User: The target is a PadR family transcriptional regulator: MRECCDMRGFLSFIVLRLISKKSMSGHELSQEIKKRKGSKPSPGTIYPVLKALSENGFIEEIKDKGKIKKYRLTKKGKKELEIATVKFCQIFYDMKDEFGRRC
The starting design is an 82-residue minibinder: GEEELKEIEKKLEEASKIPDLREAARIFVEQFKILEKEGDAELAERLLKSEAGVKLFIILIKRGPPDVVWEVMMAIWNAVMQ

Modelled complex:
């Protein structure tokens, strides 16, 4: 065993969740976060998160000739997202109807 | 612990009466950031699940603009899930 959590907080959870639906670049992720947050995360916020998720083996770059760098979930990343989703539901279970989300 | 929880609950109950949702959210977020900094995830979860915590949380989530909702969710996550 080791560190209790491989997640880096709320932004990491949202990033994994967004990438699980569609491979995305850092720019595309910033735009999706802007839609939800109301303001665009700075490069100094989003790119360290992407770097950490990649270093932990949760996401990987899609190798492509000269195209914009995009990320997809690894098998480890899919598993970690599942764990984080269960924790999210446990915290907010009593309020799930107010969110309109599956829990 | 218990004395701190009571003091914070009182702040949240008073904040739930504030008409300005951004000011109410600022107070809410501030309390969870303090608990995150102290590393007291258990107290943060207890606060969120308290009567005062749930009441204000629901007000902010249902009536708040997107940036307020985002900050509220982030503060809770960072304090409780850490």
């Amino acid at each position: 065993m080791r560190e209790c959590c491989d997640m880096r907080g709320f932004l990491s959870f949202i990033v994994l969740r967004l990438i699980s639906k569609k491979s995305m670049s850092g720019h595309e992720l910033s735009q999706e976060i802007k839609k939800r947050k109301g303001s665009k995360p700075s490069p100094g916020t989003i790119y360290p998160v992407l770097k950490a998720l990649s270093e932990n083996g949760f996401i990987e770059e899609i190798k492509d000739k000269g195209k914009i760098k995009k990320y997809r979930l690894t098998k480890k990343g899919k598993k970690e997202l599942e764990i984080a989703t269960v924790k999210f539901c446990q915290i907010f279970y009593d309020m799930k109807d107010e969110f309109g989300r599956r829990c | 612990g218990e004395e701190e929880l009571k003091e914070i609950e009182k702040k949240l109950e008073e904040a739930s009466k504030i008409p300005d949702l951004r000011e109410a959210a600022r107070i809410f977020v501030e309390q969870f950031k303090i608990l995150e900094k102290e590393g007291d995830a258990e107290l943060a979860e207890r606060l969120l699940k308290s009567e005062a915590g749930v009441k204000l949380f629901i007000i902010l989530i249902k009536r708040g603009p997107p940036d307020v909702v985002w900050e509220v969710m982030m503060a809770i996550w960072n304090a409780v899930m850490q």
How does it sit on the target?

Advisor: Binder helix 5 supplies most of the interface. Its W70, M73, M74 and W77 gather around target F10, while I76, V80 and M81 meet the target helix bearing K87, I91 and F92. Binder D67 and N78 hydrogen-bond to the target backbone. From helices 3 and 4, binder L48, F57, I58 and I61 cover target F92, M95, E98 and F99. All structures and binding changes here are computed predictions, not measurements.

User: With the starting design as the reference, characterise the effect of the binder mutation K62G.

Advisor: Neutral: predicted binding is essentially unaltered. Binder K62, in helix 4, only grazes target E98, and glycine makes no lasting contact, so there seems little to lose.

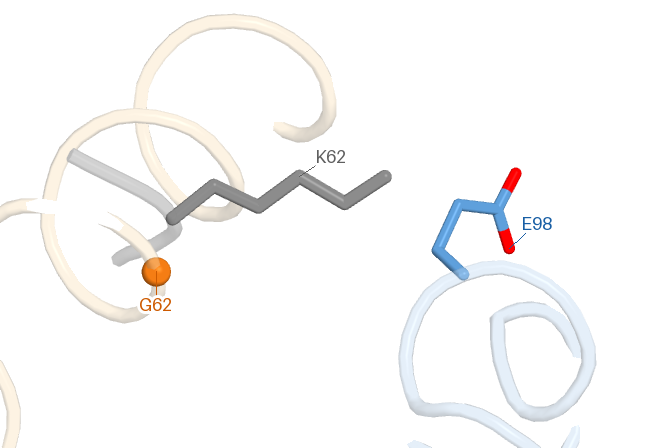
K62G near target E98, with the old side chain gray, the new one orange and target residues blue. Only one of the repeated predictions is pictured each time, with dashes for its possible hydrogen bonds; a bond that most other predictions lack is treated as absent in the text.

User: Would a design with P19E and I76A outcompete the reference?

Advisor: Plausibly not; they are modelled as evenly matched. Binder loop position 19 has no stable target contact either way. Alanine at 76 gives up target F92, as does binder M73, while binder I58 gains target F99. The I76 contact appears dispensable in this setting.

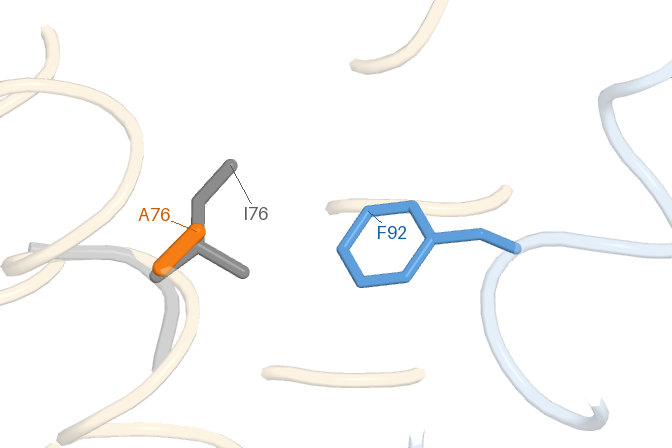
I76A beside target F92.

User: Is a design with N78L and Q82L a tighter or a looser binder than the reference?

Advisor: Looser, by prediction. In the reference, binder N78 hydrogen-bonds to the backbone of target F10, and the terminal Q82 brushes target R8. A leucine side chain cannot make that bond, but this design cannot be placed reliably on the target, so neither mutation can be singled out.

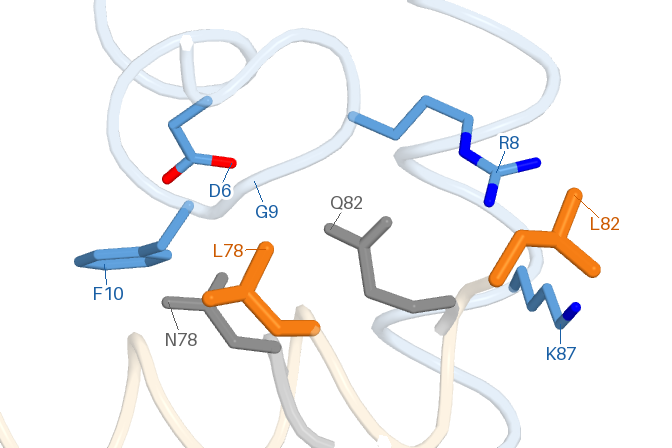
N78L and Q82L with target R8, G9, F10 and K87.

User: What would you expect W77Y to do to the strength of binding?

Advisor: Probably strengthen it greatly, and this design becomes the reference. Tyrosine keeps the tryptophan's contacts with target G9, F10, F13 and F88, trades target A84 for R8, and hydrogen-bonds to the backbone of target M7. Binder M81 picks up target A84, and binder I58 reaches target F99. The smaller ring may let helix 5 settle more comfortably.

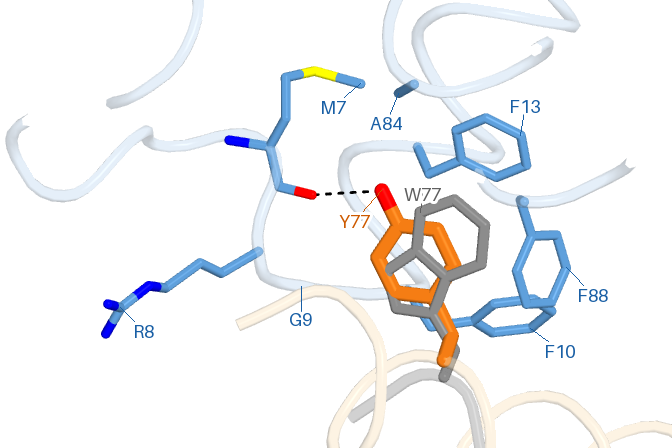
W77Y among target M7, R8, G9, F10, F13, A84 and F88.

User: Characterise the effect of L48M together with W70F.

Advisor: Unfavourable: predicted binding suffers. Phenylalanine at 70 keeps target F10, R36 and K37 but no longer reaches L11, I14 or I33. Methionine at 48 adds target I91, which binder K49 loses. The vacated hydrophobic patch is a likely cause, though this pair does not isolate it.

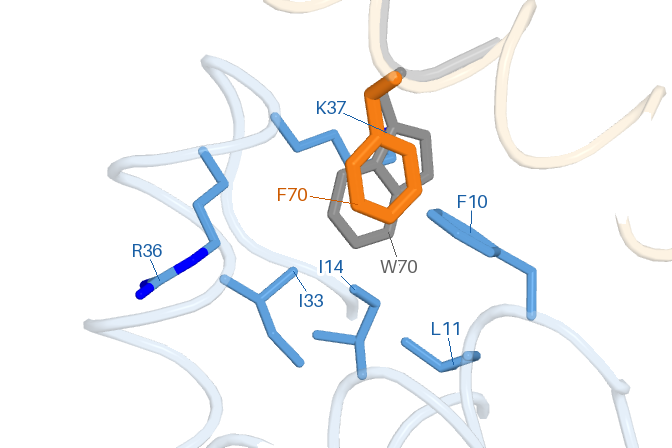
W70F with target F10, L11, I14, I33, R36 and K37.

User: Would a design with V54K and M74E outcompete the reference?

Advisor: Yes, it is predicted to, and both mutations enter the reference. Lysine at 54, in helix 4, keeps the valine's contact with target M95 and adds a salt bridge to D94 in the same target loop. Glutamate at 74 lies against target F10, as methionine did. Binder K62 also pairs with target E98, while binder I58 loses target F99. Matching the target's acidic residues may help, but the mutations share the credit.

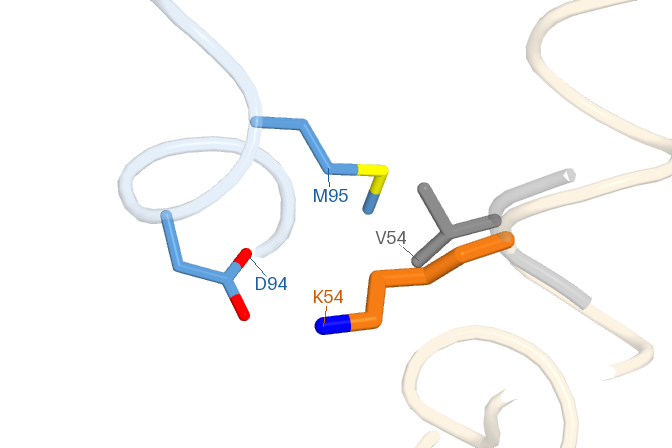
V54K beside target D94 and M95.

User: Do K54A and Y77F together make a tighter or a looser binder?

Advisor: Neither; computed affinity is about that of the reference. Alanine loses the salt bridge to target D94 and most of the contact with M95. Phenylalanine meets target G9, F10, F13 and F88 just like tyrosine, whose bond to target M7 is already absent in this reference. Neither the bridge nor the hydroxyl looks essential here.

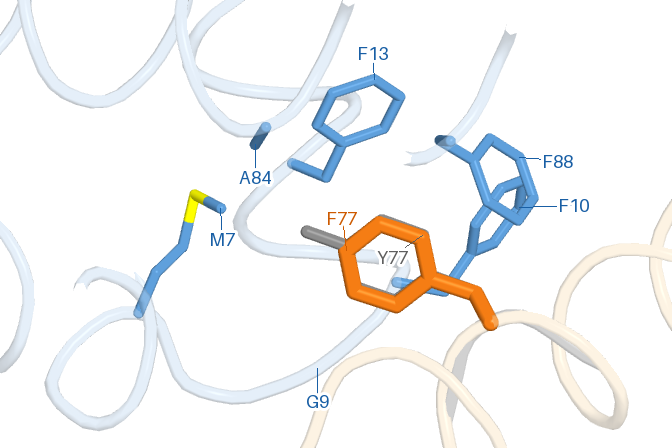
Y77F among target G9, F10, F13 and F88.

User: What would you expect I76L to do, if anything?

Advisor: Probably nothing to predicted binding. Both isomers rest against target F92. Binder V80 gains target F88 while binder M73 loses target F92, which suggests an even exchange of hydrophobic contacts.

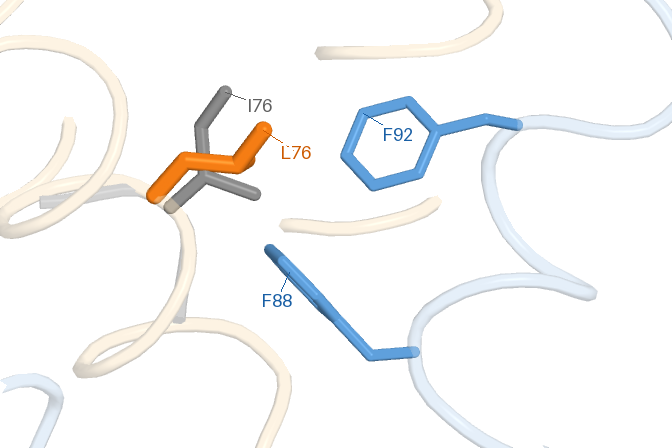
I76L beside target F88 and F92.

User: How would you characterise the effect of N78W?

Advisor: Unfavourable: modelled binding weakens. Tryptophan lies against target G9 but forfeits the asparagine's hydrogen bond to the F10 backbone. Binder W70 gains target L11 and binder V80 gains target F88, apparently without compensating. The cost could come from the lost bond or from fitting a bulky ring so near the target backbone.

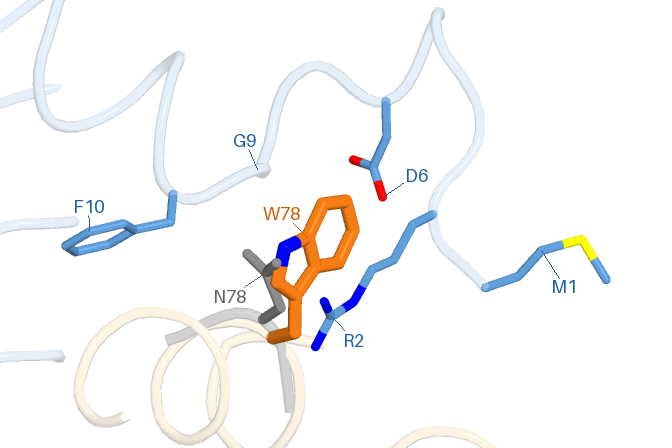
N78W with target M1, R2, D6, G9 and F10.

User: Would the K54R design outcompete the reference?

Advisor: Plausibly not; the predictions put them level. Arginine preserves the salt bridge to target D94 and the contact with M95, and its added hydrogen bond to the D94 backbone brings no evident benefit. Lysine stays.

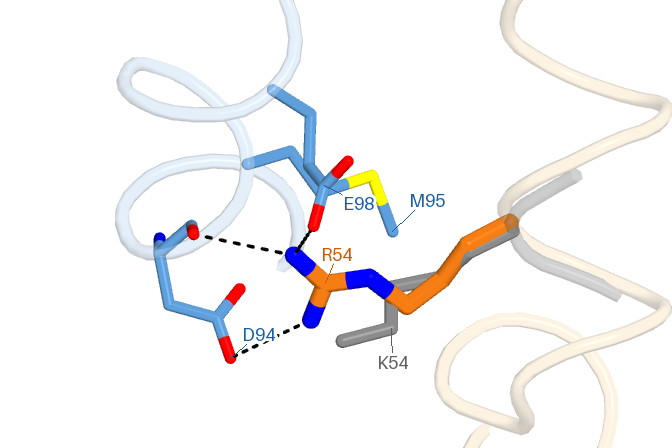
K54R near target D94, M95 and E98.

User: Is a design with P66Q and I76Y tighter or looser?

Advisor: Looser, as modelled. Proline at 66, early in helix 5, only skims target R36 and K37, whereas glutamine hydrogen-bonds to the backbone of target K35 and R36 and touches K37 and G38. Tyrosine at 76 leaves target F92 for F88 and I91. Meanwhile binder D67 loses its backbone bond to target K37, and binder L48 and V80 lose target F92 and I91, respectively. The new contacts may displace more useful ones, through either mutation.

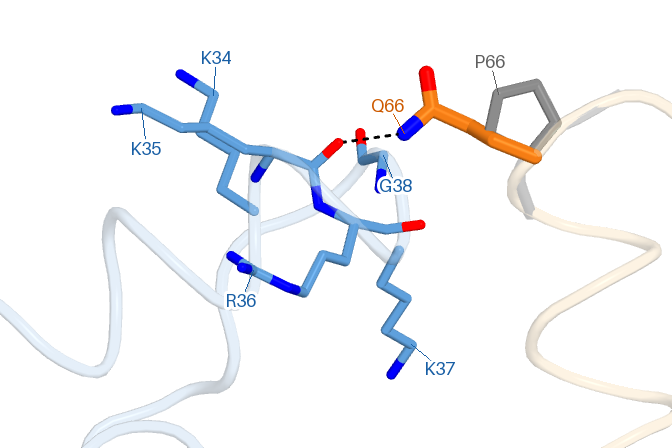
P66Q alongside target K34, K35, R36, K37 and G38.

User: What do you expect from L48I with P66K?

Advisor: Stronger binding is predicted, so this design becomes the reference. Isoleucine at 48, in helix 3, keeps target F92 and adds I91. Lysine at 66 hydrogen-bonds to the backbone of target K35, this time with binder D67's bond intact, and binder W70 gains target L11. That stretch around target K35 is itself basic, so any benefit from lysine more likely reflects the backbone bond than charge. The two mutations' shares are unresolved.

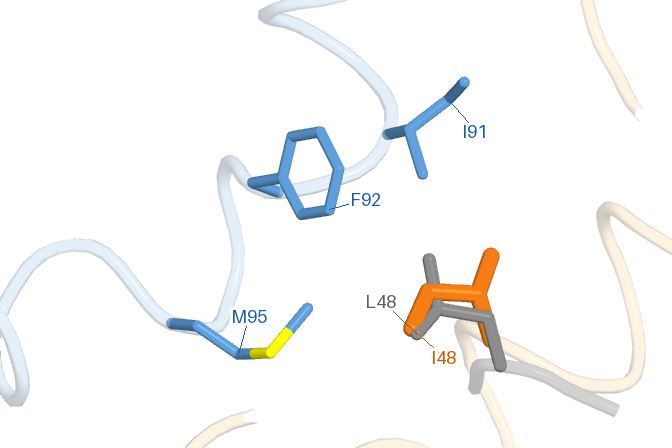
L48I beside target I91, F92 and M95.

User: Characterise the effect of V29T with Y77F.

Advisor: Neutral: computed binding holds steady. Position 29, in binder helix 2, does not engage the target as valine or threonine. Phenylalanine at 77 again retains target G9, F10, F13 and F88, suggesting that the ring matters more than the hydroxyl.

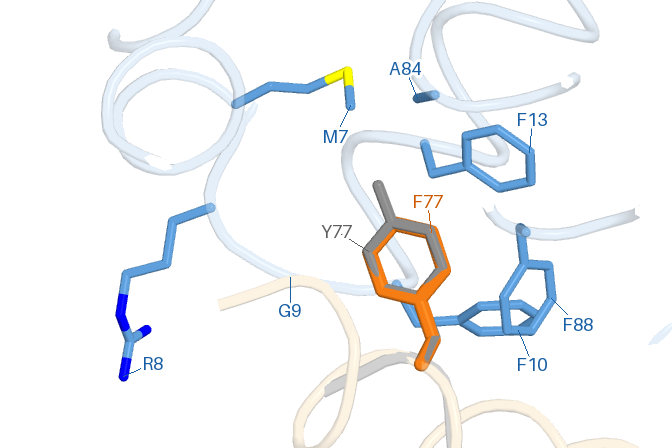
Y77F with target G9, F10, F13 and F88.

User: Would the Y77Q design outcompete the reference?

Advisor: No, it is predicted to lose by a wide margin. Glutamine still touches target F10 and F13 but loses G9 and F88, and binder I48 comes away from target I91 and F92. A flexible polar side chain seems a poor substitute for a flat ring among these phenylalanines.

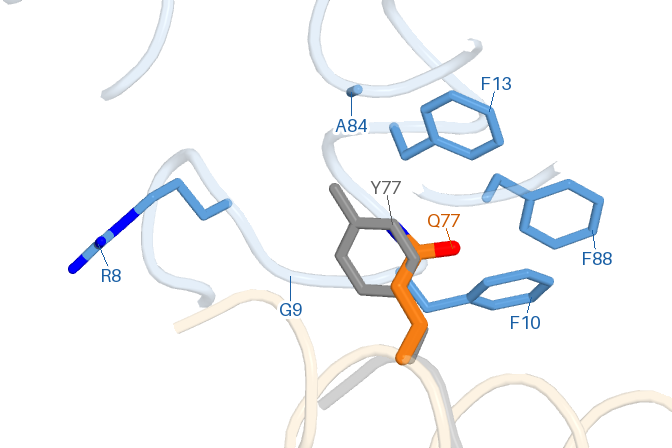
Y77Q among target G9, F10, F13 and F88.

User: Is a design with K54A and I76A tighter or looser?

Advisor: Looser, according to the prediction. The alanines still touch target M95 and F92, respectively, and binder K54 already lacks its salt bridge in this reference. The losses lie elsewhere: binder I48, I58 and M73 part from target I91, E98 and F92, respectively, though binder E45 gains target I91. Each mutation was tolerated in an earlier pairing, so trimming both may remove too much support, or this reference may be less forgiving.

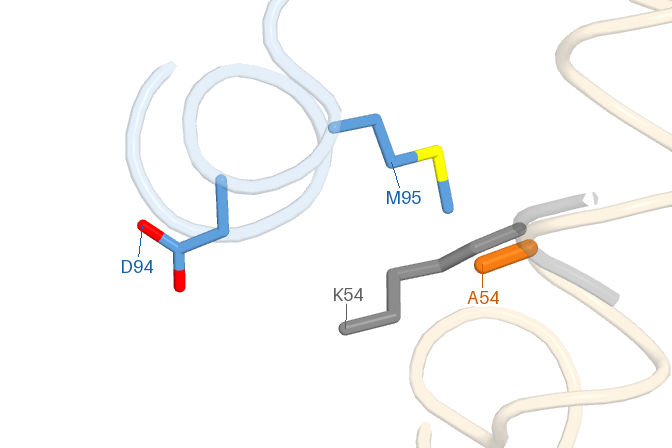
K54A beside target D94 and M95.

User: What would you expect W70F to do on its own?

Advisor: Probably weaken binding. In the model, phenylalanine holds target F10 and K37 but loses L11, I14, I33 and R36. With no other mutation present, this supports the idea that the larger tryptophan ring is needed to span the patch.

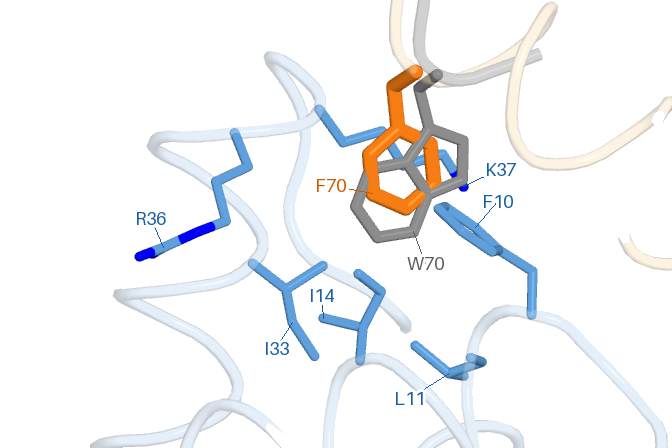
W70F among target F10, L11, I14, I33, R36 and K37.

User: Characterise the effect of K66P with Y77W.

Advisor: Unfavourable: predicted binding suffers when these starting residues return. Proline loses the bond to the target K35 backbone. Tryptophan adds target M7, A84 and I91, including a hydrogen bond to the M7 backbone, and binder E45 forms a salt bridge with target K87. However, binder I48 loses target I91 and F92, and binder K49 loses target I91. The larger ring may unsettle helix 3, though proline could also be responsible.

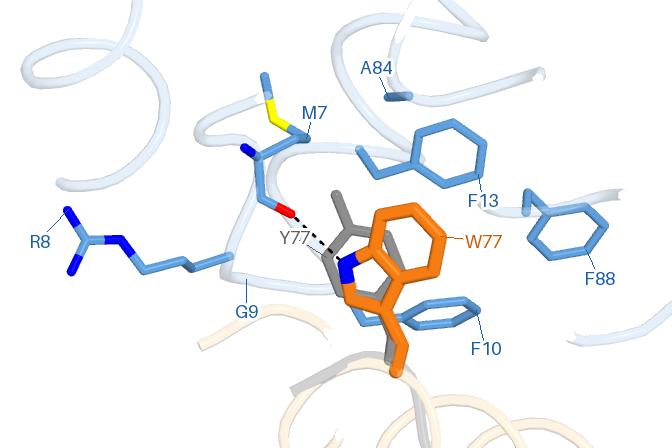
Y77W with target M7, G9, F10, F13, A84 and F88.

User: Would the N78G design outcompete the reference?

Advisor: Plausibly not; their predicted binding is about equal. Glycine drops the hydrogen bond to the target F10 backbone and puts no lasting contact in its place. That bond therefore looks dispensable, and bulk becomes the likelier explanation for the N78W result.

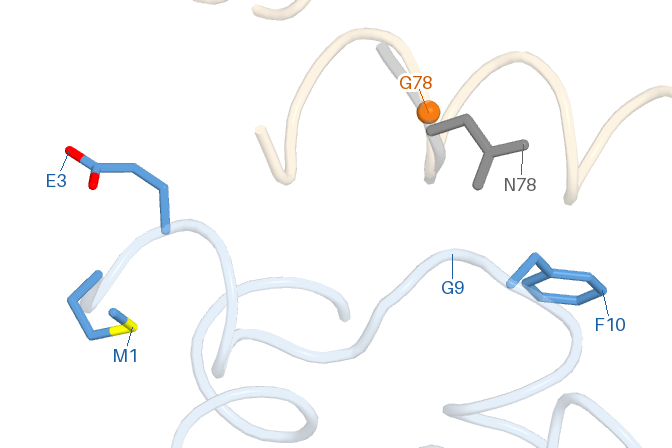
N78G near target M1, E3, G9 and F10.

User: Which design is best overall?

Advisor: The one carrying L48I, V54K, P66K, M74E and W77Y. It is predicted to bind far better than the start, and its interface is modelled with confidence.

Its sequence is: GEEELKEIEKKLEEASKIPDLREAARIFVEQFKILEKEGDAELAERLIKSEAGKKLFIILIKRGPKDVVWEVMEAIYNAVMQ

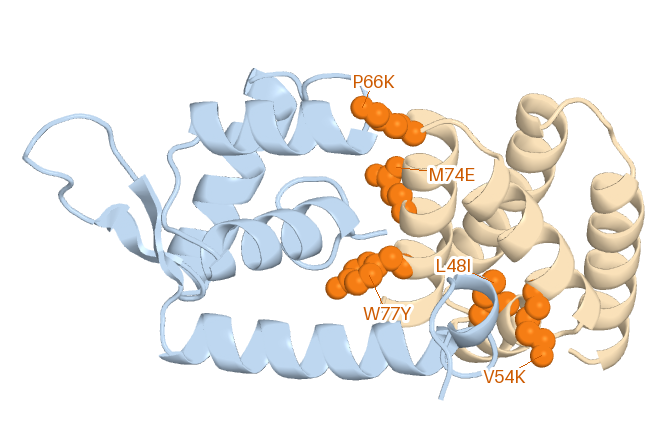
The final complex, with the target pale blue, the binder pale orange and side chains that differ from the start as orange spheres.

User: What does this target want from a binder?

Advisor: The predictions favor a helix with aromatic anchors of particular sizes around target F10. Binder position 70 wants tryptophan, which reaches target L11, I14 and I33. Binder position 77 wants tyrosine or phenylalanine against target G9, F13 and F88.

Beside these anchors, the favored design covers target F88, I91, F92, M95 and F99 with hydrophobic binder residues I48, F57, I58, I61, M73, I76, V80 and M81, although only 48 and 76 were varied. At the edges, binder K66 and D67 bond to the target backbone at K35 and K37, and binder K54 and K62 lie by the acidic target D94 and E98. Arginine serves equally at 54, and no single salt bridge is shown to be essential.

The predictions argue against shrinking binder position 70 to phenylalanine, placing glutamine or tryptophan at 77, or putting a bulky hydrophobic residue at 78, where asparagine or glycine suffices. They also disfavor K54A with I76A, and P66Q with I76Y. Extra contacts at one position seem to be worth little when the hydrophobic cover over target I91 and F92 comes loose.